Minibinder changes against an anti-sigma factor antagonist

The site on this anti-sigma factor antagonist, from the PVC group of bacteria, posed a problem of mixed chemistry. Its helices exposed greasy leucine, isoleucine and valine side chains among lysines and acidic residues, so a binder had to cover nonpolar surface while accommodating the charges around it. Every structure and binding effect described here was a computed prediction, and none was measured.

Target sequence, possibly one domain of the protein: MELNCTRKDNVGIVALHGALTAATVDAFREQLRSWQEAESDVLNYVVDMGDVDFMDSAGLGALIATLKRITERGGDLKIAGLQKKPRMVFEITRAYKVFEIYDSVDEAVRSYSD

Starting binder, 63 residues in three helices: MSFRERLEAFAEAVKEITDEDIDRKVEEFFDGDFSDEKEEKEIKEALKNFLENILELIKKLLK

Computed backbone of the complex, before any changes:
Amino acid sequence: MELNCTRKDNVGIVALHGALTAATVDAFREQLRSWQEAESDVLNYVVDMGDVDFMDSAGLGALIATLKRITERGGDLKIAGLQKKPRMVFEITRAYKVFEIYDSVDEAVRSYSD
Amino acid sequence: MSFRERLEAFAEAVKEITDEDIDRKVEEFFDGDFSDEKEEKEIKEALKNFLENILELIKKLLK
């Protein structure tokens, strides 16, 4: 699991690469925590899952726990770019009840300005 | 909606998911092509375990 974090229009863009699973969630959490400490004025986030080909329940749990921490600071976390398998997971679990989901990062970023 | 309200709505939605919902979604994923019955069964079981794990997590977060 590799993270590439950037900021655009005061939104934190967290690009994930590879699988988001029990084996990779610790690396995800630590890398994101480090970036958030360095960019502590960023409140709103988009997780770009365009290069994520698989996700298990630990991965979804990590996203929910991350959303919790972000909302405690007054922000939000939105999902973008779901591939077919992770998209099926979000659909069958009804995770769109807890996350706003967009086809692209640009759409998700714009949603914070609307 | 607050995080807690969103999570509560998510919990209620997960509780309503049935084996038939899982069967239907898996069938849609394979487009009705059951060329590997063992793989389909394994995916259905994985989804059931996935839902159980997520519901357990939601319950912990709501405490």

Binder helix 1 lay along the target's I64, L67 and T93 to V98, helix 2 covered its M88 to I92, and helix 3 crossed its D56 to I64. Each mutant was made from the best design so far, called the parent, and compared with it.

Once R to I at position 6, in helix 1, was in the sequence, predicted affinity was lower. The arginine had formed a salt bridge with target D76, hydrogen-bonded to the backbone of V98, and rested against L67 and V98. Isoleucine, short and nonpolar, kept only a side-chain contact with V98, and binder F3 lost touch with target I64 and T71. The missing polar bonds were the likely cost.

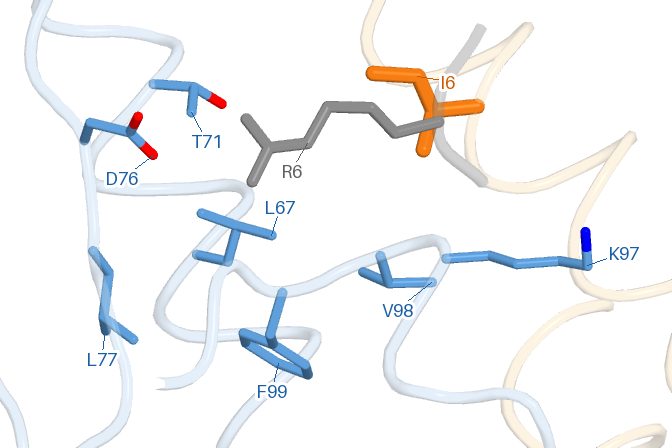
R to I at position 6 near target L67, D76 and V98, with the old side chain gray, the new one orange and target residues blue. In every panel, a dashed line is a polar contact in that particular model; the text counts only contacts that most of the models share.

The next mutant combined R to I at position 6 with F to L at position 50, and was computed to destabilize binding. The arginine's polar bonds were again absent. In helix 3, leucine kept the phenylalanine's contacts with target D56, S57 and V89 but fell short of L60 and T93. Since the isoleucine had been unfavorable alone, this said little about the leucine.

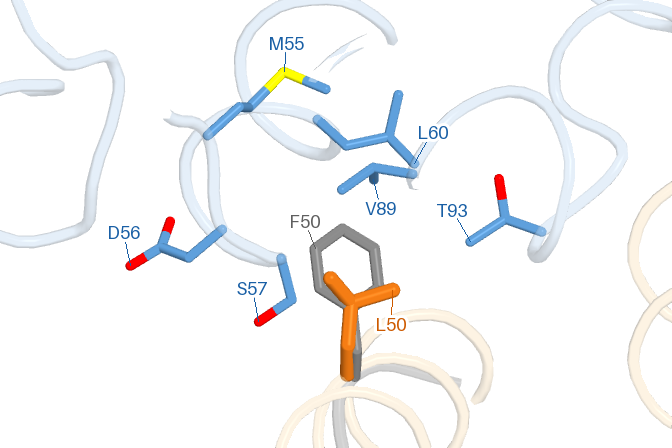
F to L at position 50, with target D56, S57, L60, V89 and T93.

With I to Q at position 54 in place, the modelled binder engaged the target less well than the parent. This helix 3 isoleucine had lain against target S57 and L60, whereas glutamine met only L60. Binder N53 also lost its hydrogen bond to target S57, and binder D21 its salt bridge to target R94. A polar amide probably made a poorer neighbor for the target's leucine.

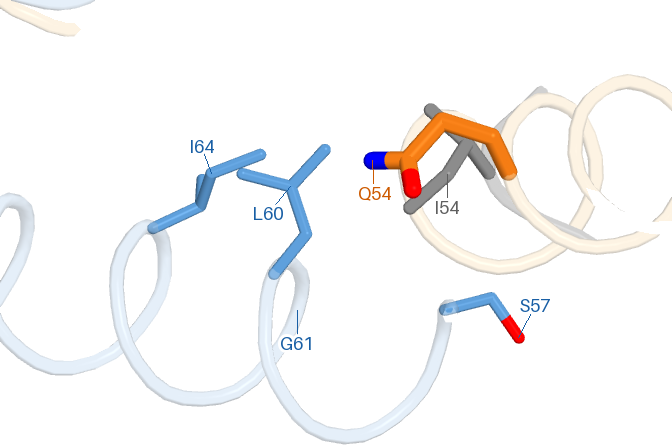
I to Q at position 54, with target S57, L60, G61 and I64.

After A to V at position 13 and F to Y at position 29, predicted affinity was about the same. Valine in helix 1 still met target R94 and K97, and tyrosine in helix 2 still met target K84, K85 and M88. Binder I17 and D21 lost their contacts with target R94, yet the pair of modest enlargements seemed tolerated. The parent was kept.

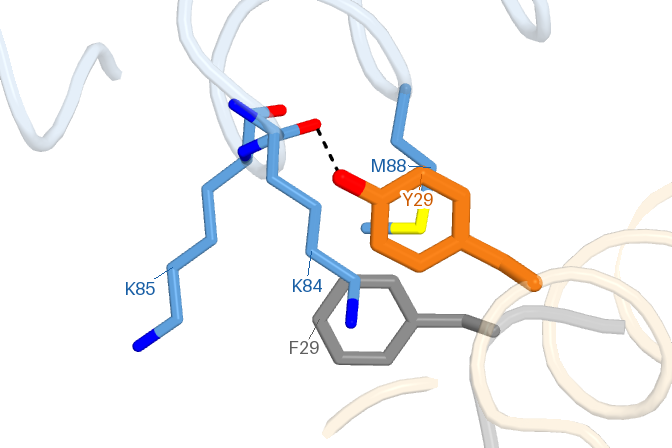
F to Y at position 29, with target K84, K85 and M88.

For F to S at position 10 together with L to W at position 61, the computed effect on binding was destabilizing. The helix 1 phenylalanine had been surrounded by target I64, T93, R94, A95, K97 and V98, while serine offered just a hydrogen bond to the R94 backbone. Tryptophan, near the end of helix 3, extended the leucine's contact with target I64 to G61, A65 and K68. Emptying the space at position 10 may have outweighed that gain, though the changes were not separated.

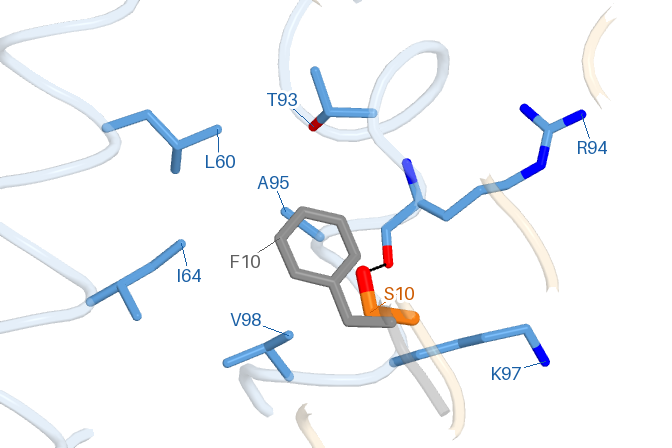
F to S at position 10, with target I64, T93, R94, A95, K97 and V98.

Carrying V to A at position 14 and F to L at position 50, the binder was predicted to engage the target better than the parent. Position 14, in helix 1, only grazed target T93 as valine, and T93 and R94 as alanine. Leucine 50 again met target D56, S57 and V89, while binder K25 settled against target E91 and binder L47 against M88. Smaller side chains may have let the helices seat differently, but neither change could be credited alone. Both were carried forward in the new parent.

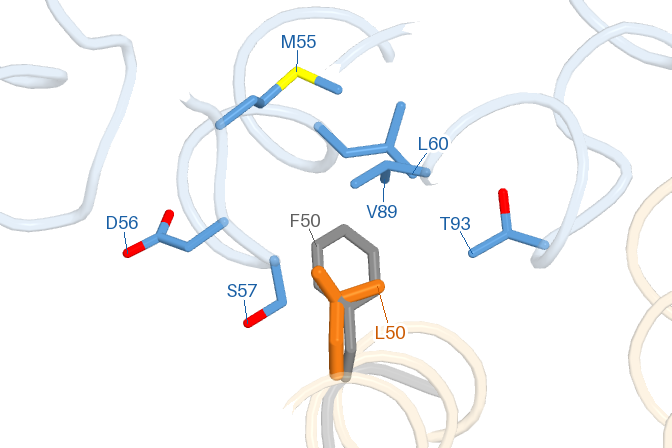
F to L at position 50, with target M55, D56, S57, L60, V89 and T93.

Once R to Y at position 6 was introduced, predicted affinity was far lower. Tyrosine merely brushed target K97 and V98, replacing neither the D76 salt bridge nor the backbone hydrogen bond. Binder F3 again lost target I64 and T71, suggesting that the arginine helped hold the start of helix 1 in place.

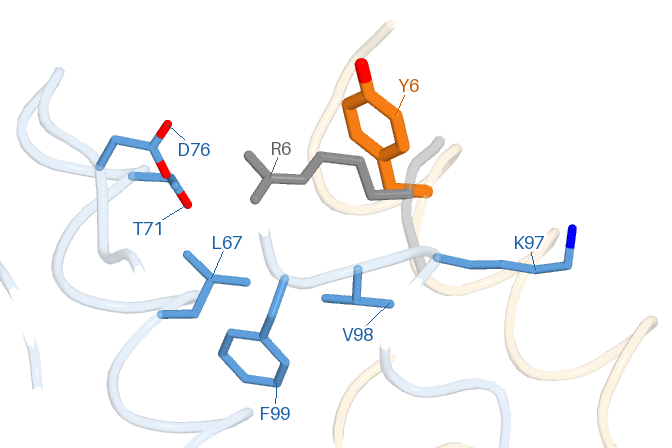
R to Y at position 6, with target D76, K97 and V98.

The change R to E at position 6 was computed to be strongly destabilizing for binding. Glutamate scarcely reached target V98 and brought a negative charge where the acidic D76 had found a positive partner. New contacts elsewhere, including binder L7 with target I64 and binder F30 with target M88, evidently did not compensate.

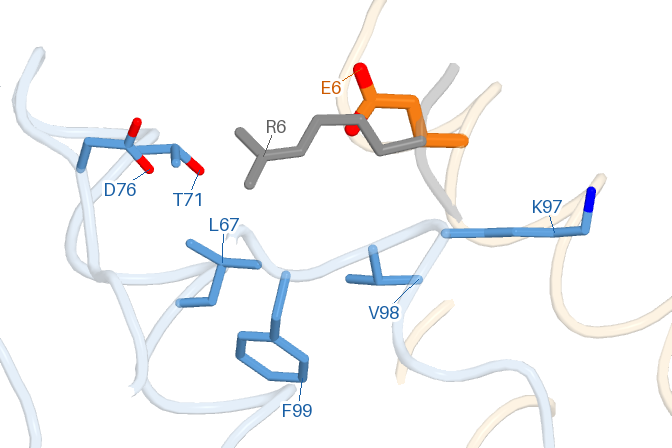
R to E at position 6, with target L67, D76 and V98.

With I to M at position 17, the target was engaged about as well as by the parent in the prediction. This residue, in the loop after helix 1, traded target T93 for I92 and kept R94, while binder K25 lost its salt bridge to target E91. Either nonpolar side chain appeared to serve, and isoleucine was retained.

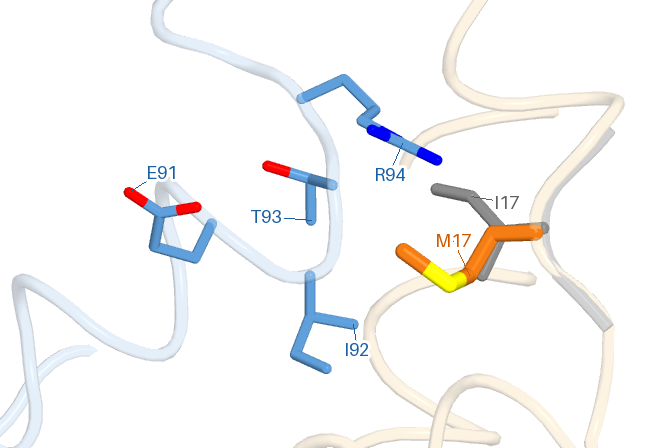
I to M at position 17, with target I92, T93 and R94.

After L to Y at position 7, affinity was expected to be lower. The helix 1 leucine had only skimmed target I64 and V98, and tyrosine made fuller contact with I64. Farther away, however, binder I22 lost target I92 and binder F29 lost target K85. The larger ring may have shifted the binder, giving up helix 2 contacts for a local gain.

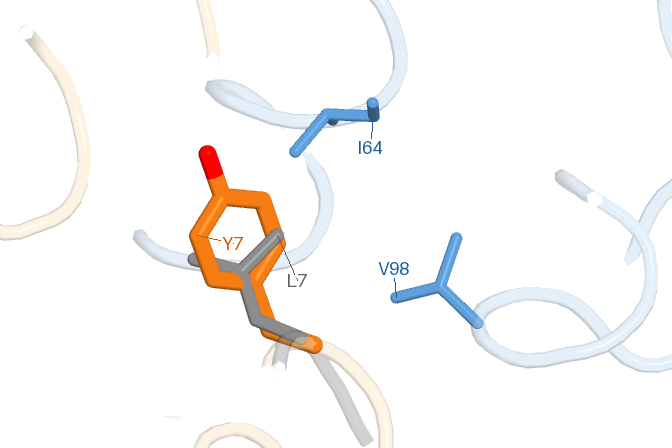
L to Y at position 7, with target I64 and V98.

A mutant with L to A at position 61 was also judged by computation to destabilize binding. In this parent the leucine had lightly touched target I64 and K68, and alanine kept only a faint contact with K68. That small local loss hardly explained the result, although binder I22 and K25 also came away from target I92 and E91, respectively.

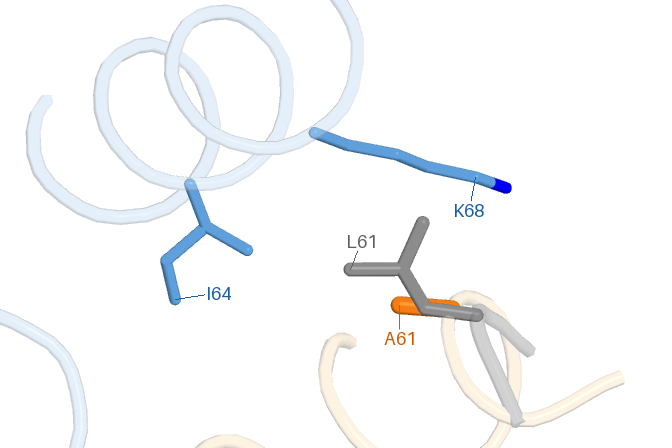
L to A at position 61, with target I64 and K68.

With R to N at position 6 and F to Y at position 10, modelled engagement of the target was worse than the parent's. Asparagine lost the arginine's polar bonds and only grazed target K97 and V98. Tyrosine gained a hydrogen bond to target T93 and a contact with K97, but left I64. Losing the arginine was a plausible cause, and the tyrosine's own effect remained unknown.

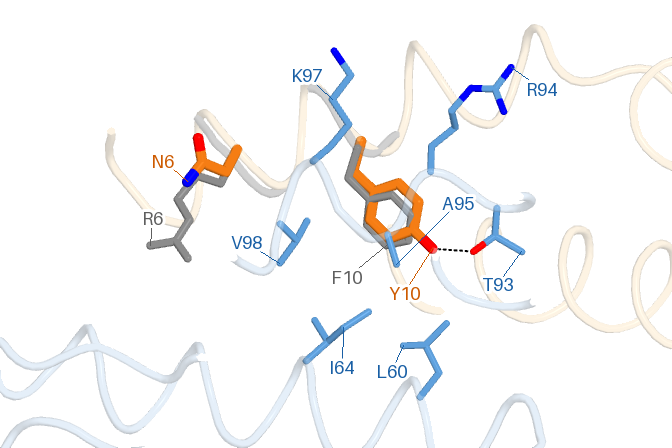
F to Y at position 10 and R to N at position 6, with target I64, T93, K97 and V98.

Once W replaced R at position 6, predicted affinity was far lower. The model gave no reliable placement for the complex, so new contacts could not be read. A bulky, uncharged indole presumably could not reproduce the arginine's link to target D76.

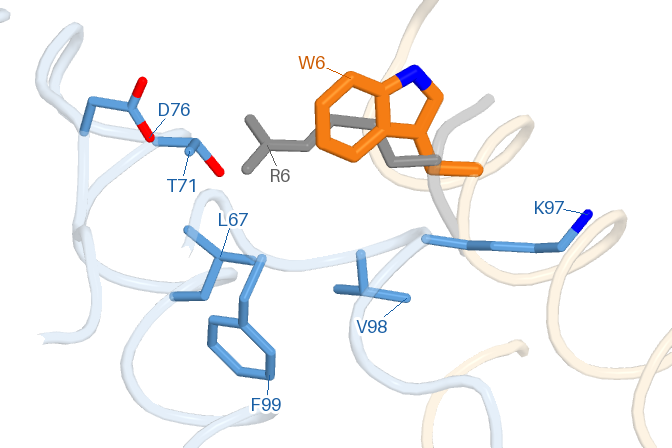
R to W at position 6, with target L67, D76 and V98.

For R to Q at position 6, the predicted verdict was a large destabilization of binding. Glutamine can donate hydrogen bonds, but it is shorter than arginine and neutral, and it made only glancing contact with target K97 and V98. Polarity alone thus seemed insufficient, pointing to a need for the arginine's reach and charge.

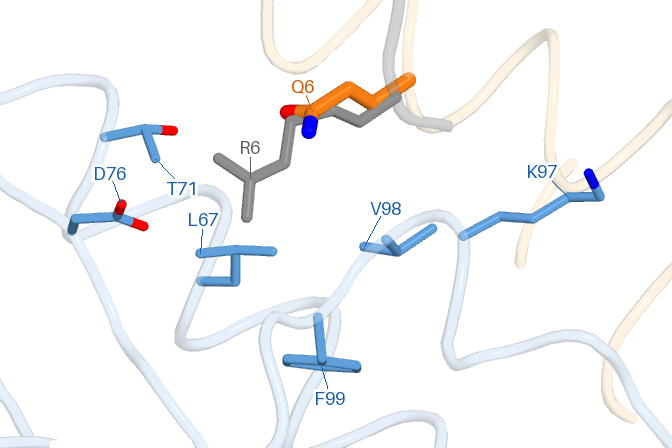
R to Q at position 6, with target D76, K97 and V98.

With F to D at position 3 and L to P at position 50, the binder was computed to engage the target far worse than the parent. Its position on the target was too uncertain to assign contacts. Aspartate put a charge where the helix 1 ring had covered target I64, L67, K68 and T71. Proline, lacking a backbone NH, may have distorted helix 3 opposite target D56, S57 and V89. Either could have been responsible.

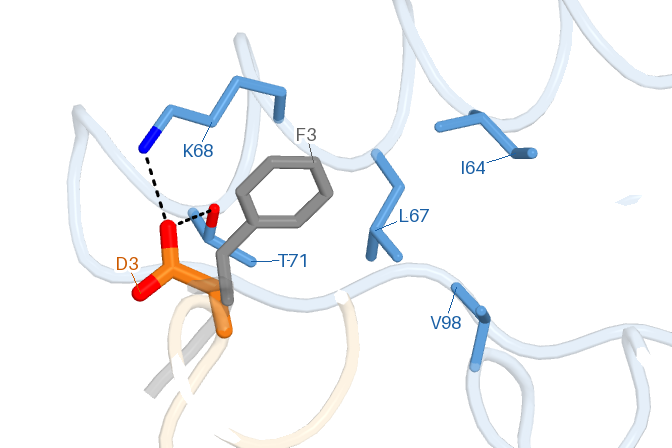
F to D at position 3, with target I64, L67, K68 and T71.

Once F to M at position 10 was in the sequence, predicted affinity was far higher. Methionine met the same target residues as the parent's phenylalanine: I64, T93, R94, A95 and V98. Binder A9 took over contact with target K97 from binder A13, and binder I17 left target T93. These small shifts did not explain so large a gain, though a flexible nonpolar chain may have fitted the space with less strain than a rigid ring. This mutant became the parent.

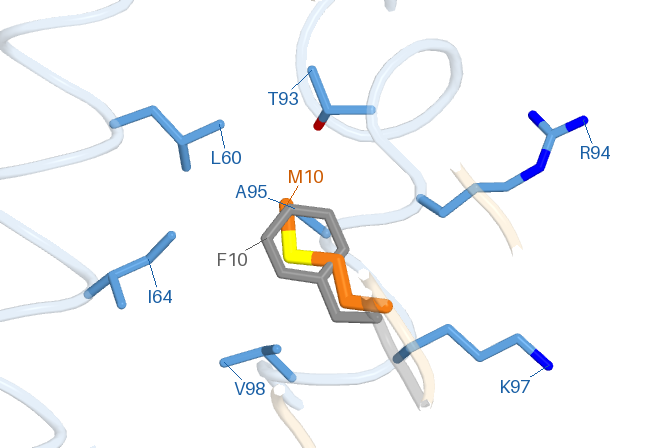
F to M at position 10, with target I64, T93, R94, A95 and V98.

The change A to V at position 9 was computed to be roughly neutral for binding. Both residues leaned from helix 1 against target K97, so the extra methyl groups found no new partner. Alanine was kept.

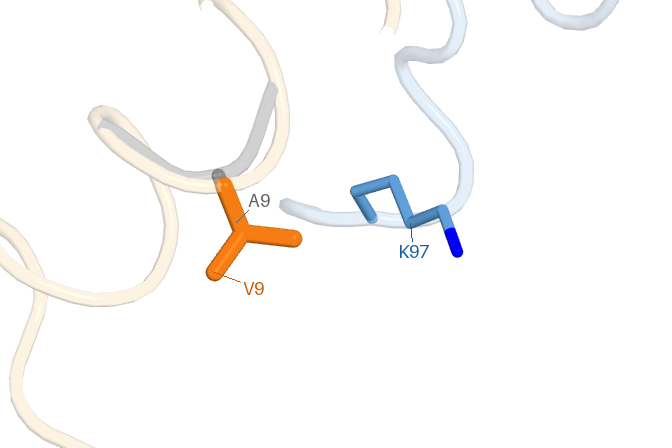
A to V at position 9, with target K97.

The best design overall therefore carried F to M at position 10, V to A at position 14 and F to L at position 50. It was predicted to bind far better than the start, with a confidently modelled interface.

Final binder: MSFRERLEAMAEAAKEITDEDIDRKVEEFFDGDFSDEKEEKEIKEALKNLLENILELIKKLLK

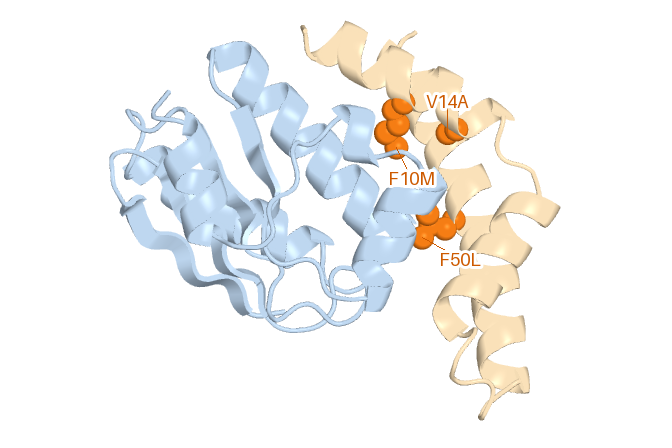
The whole final complex, with the target pale blue, the binder pale orange and side chains that differ from the start as orange spheres.

Taken together, the predictions favored two features in binder helix 1: arginine at position 6, reaching target D76 and the V98 backbone, and methionine at position 10, lying among target I64, T93, R94, A95 and V98. In helix 3 they favored isoleucine over glutamine at position 54, beside target L60, and leucine over alanine at position 61. Leucine 50 was favored in company with alanine 14. Binder F3 over target I64 to T71, and binder I22, K25 and F29 along target K84 to I92, also contributed to the modelled interface, while positions 9, 13, 17 and 29 tolerated conservative changes. The predictions argued against every replacement tried for binder R6, against tyrosine at position 7 and, on the weaker evidence of paired changes, against serine at position 10, aspartate at position 3 and proline within helix 3.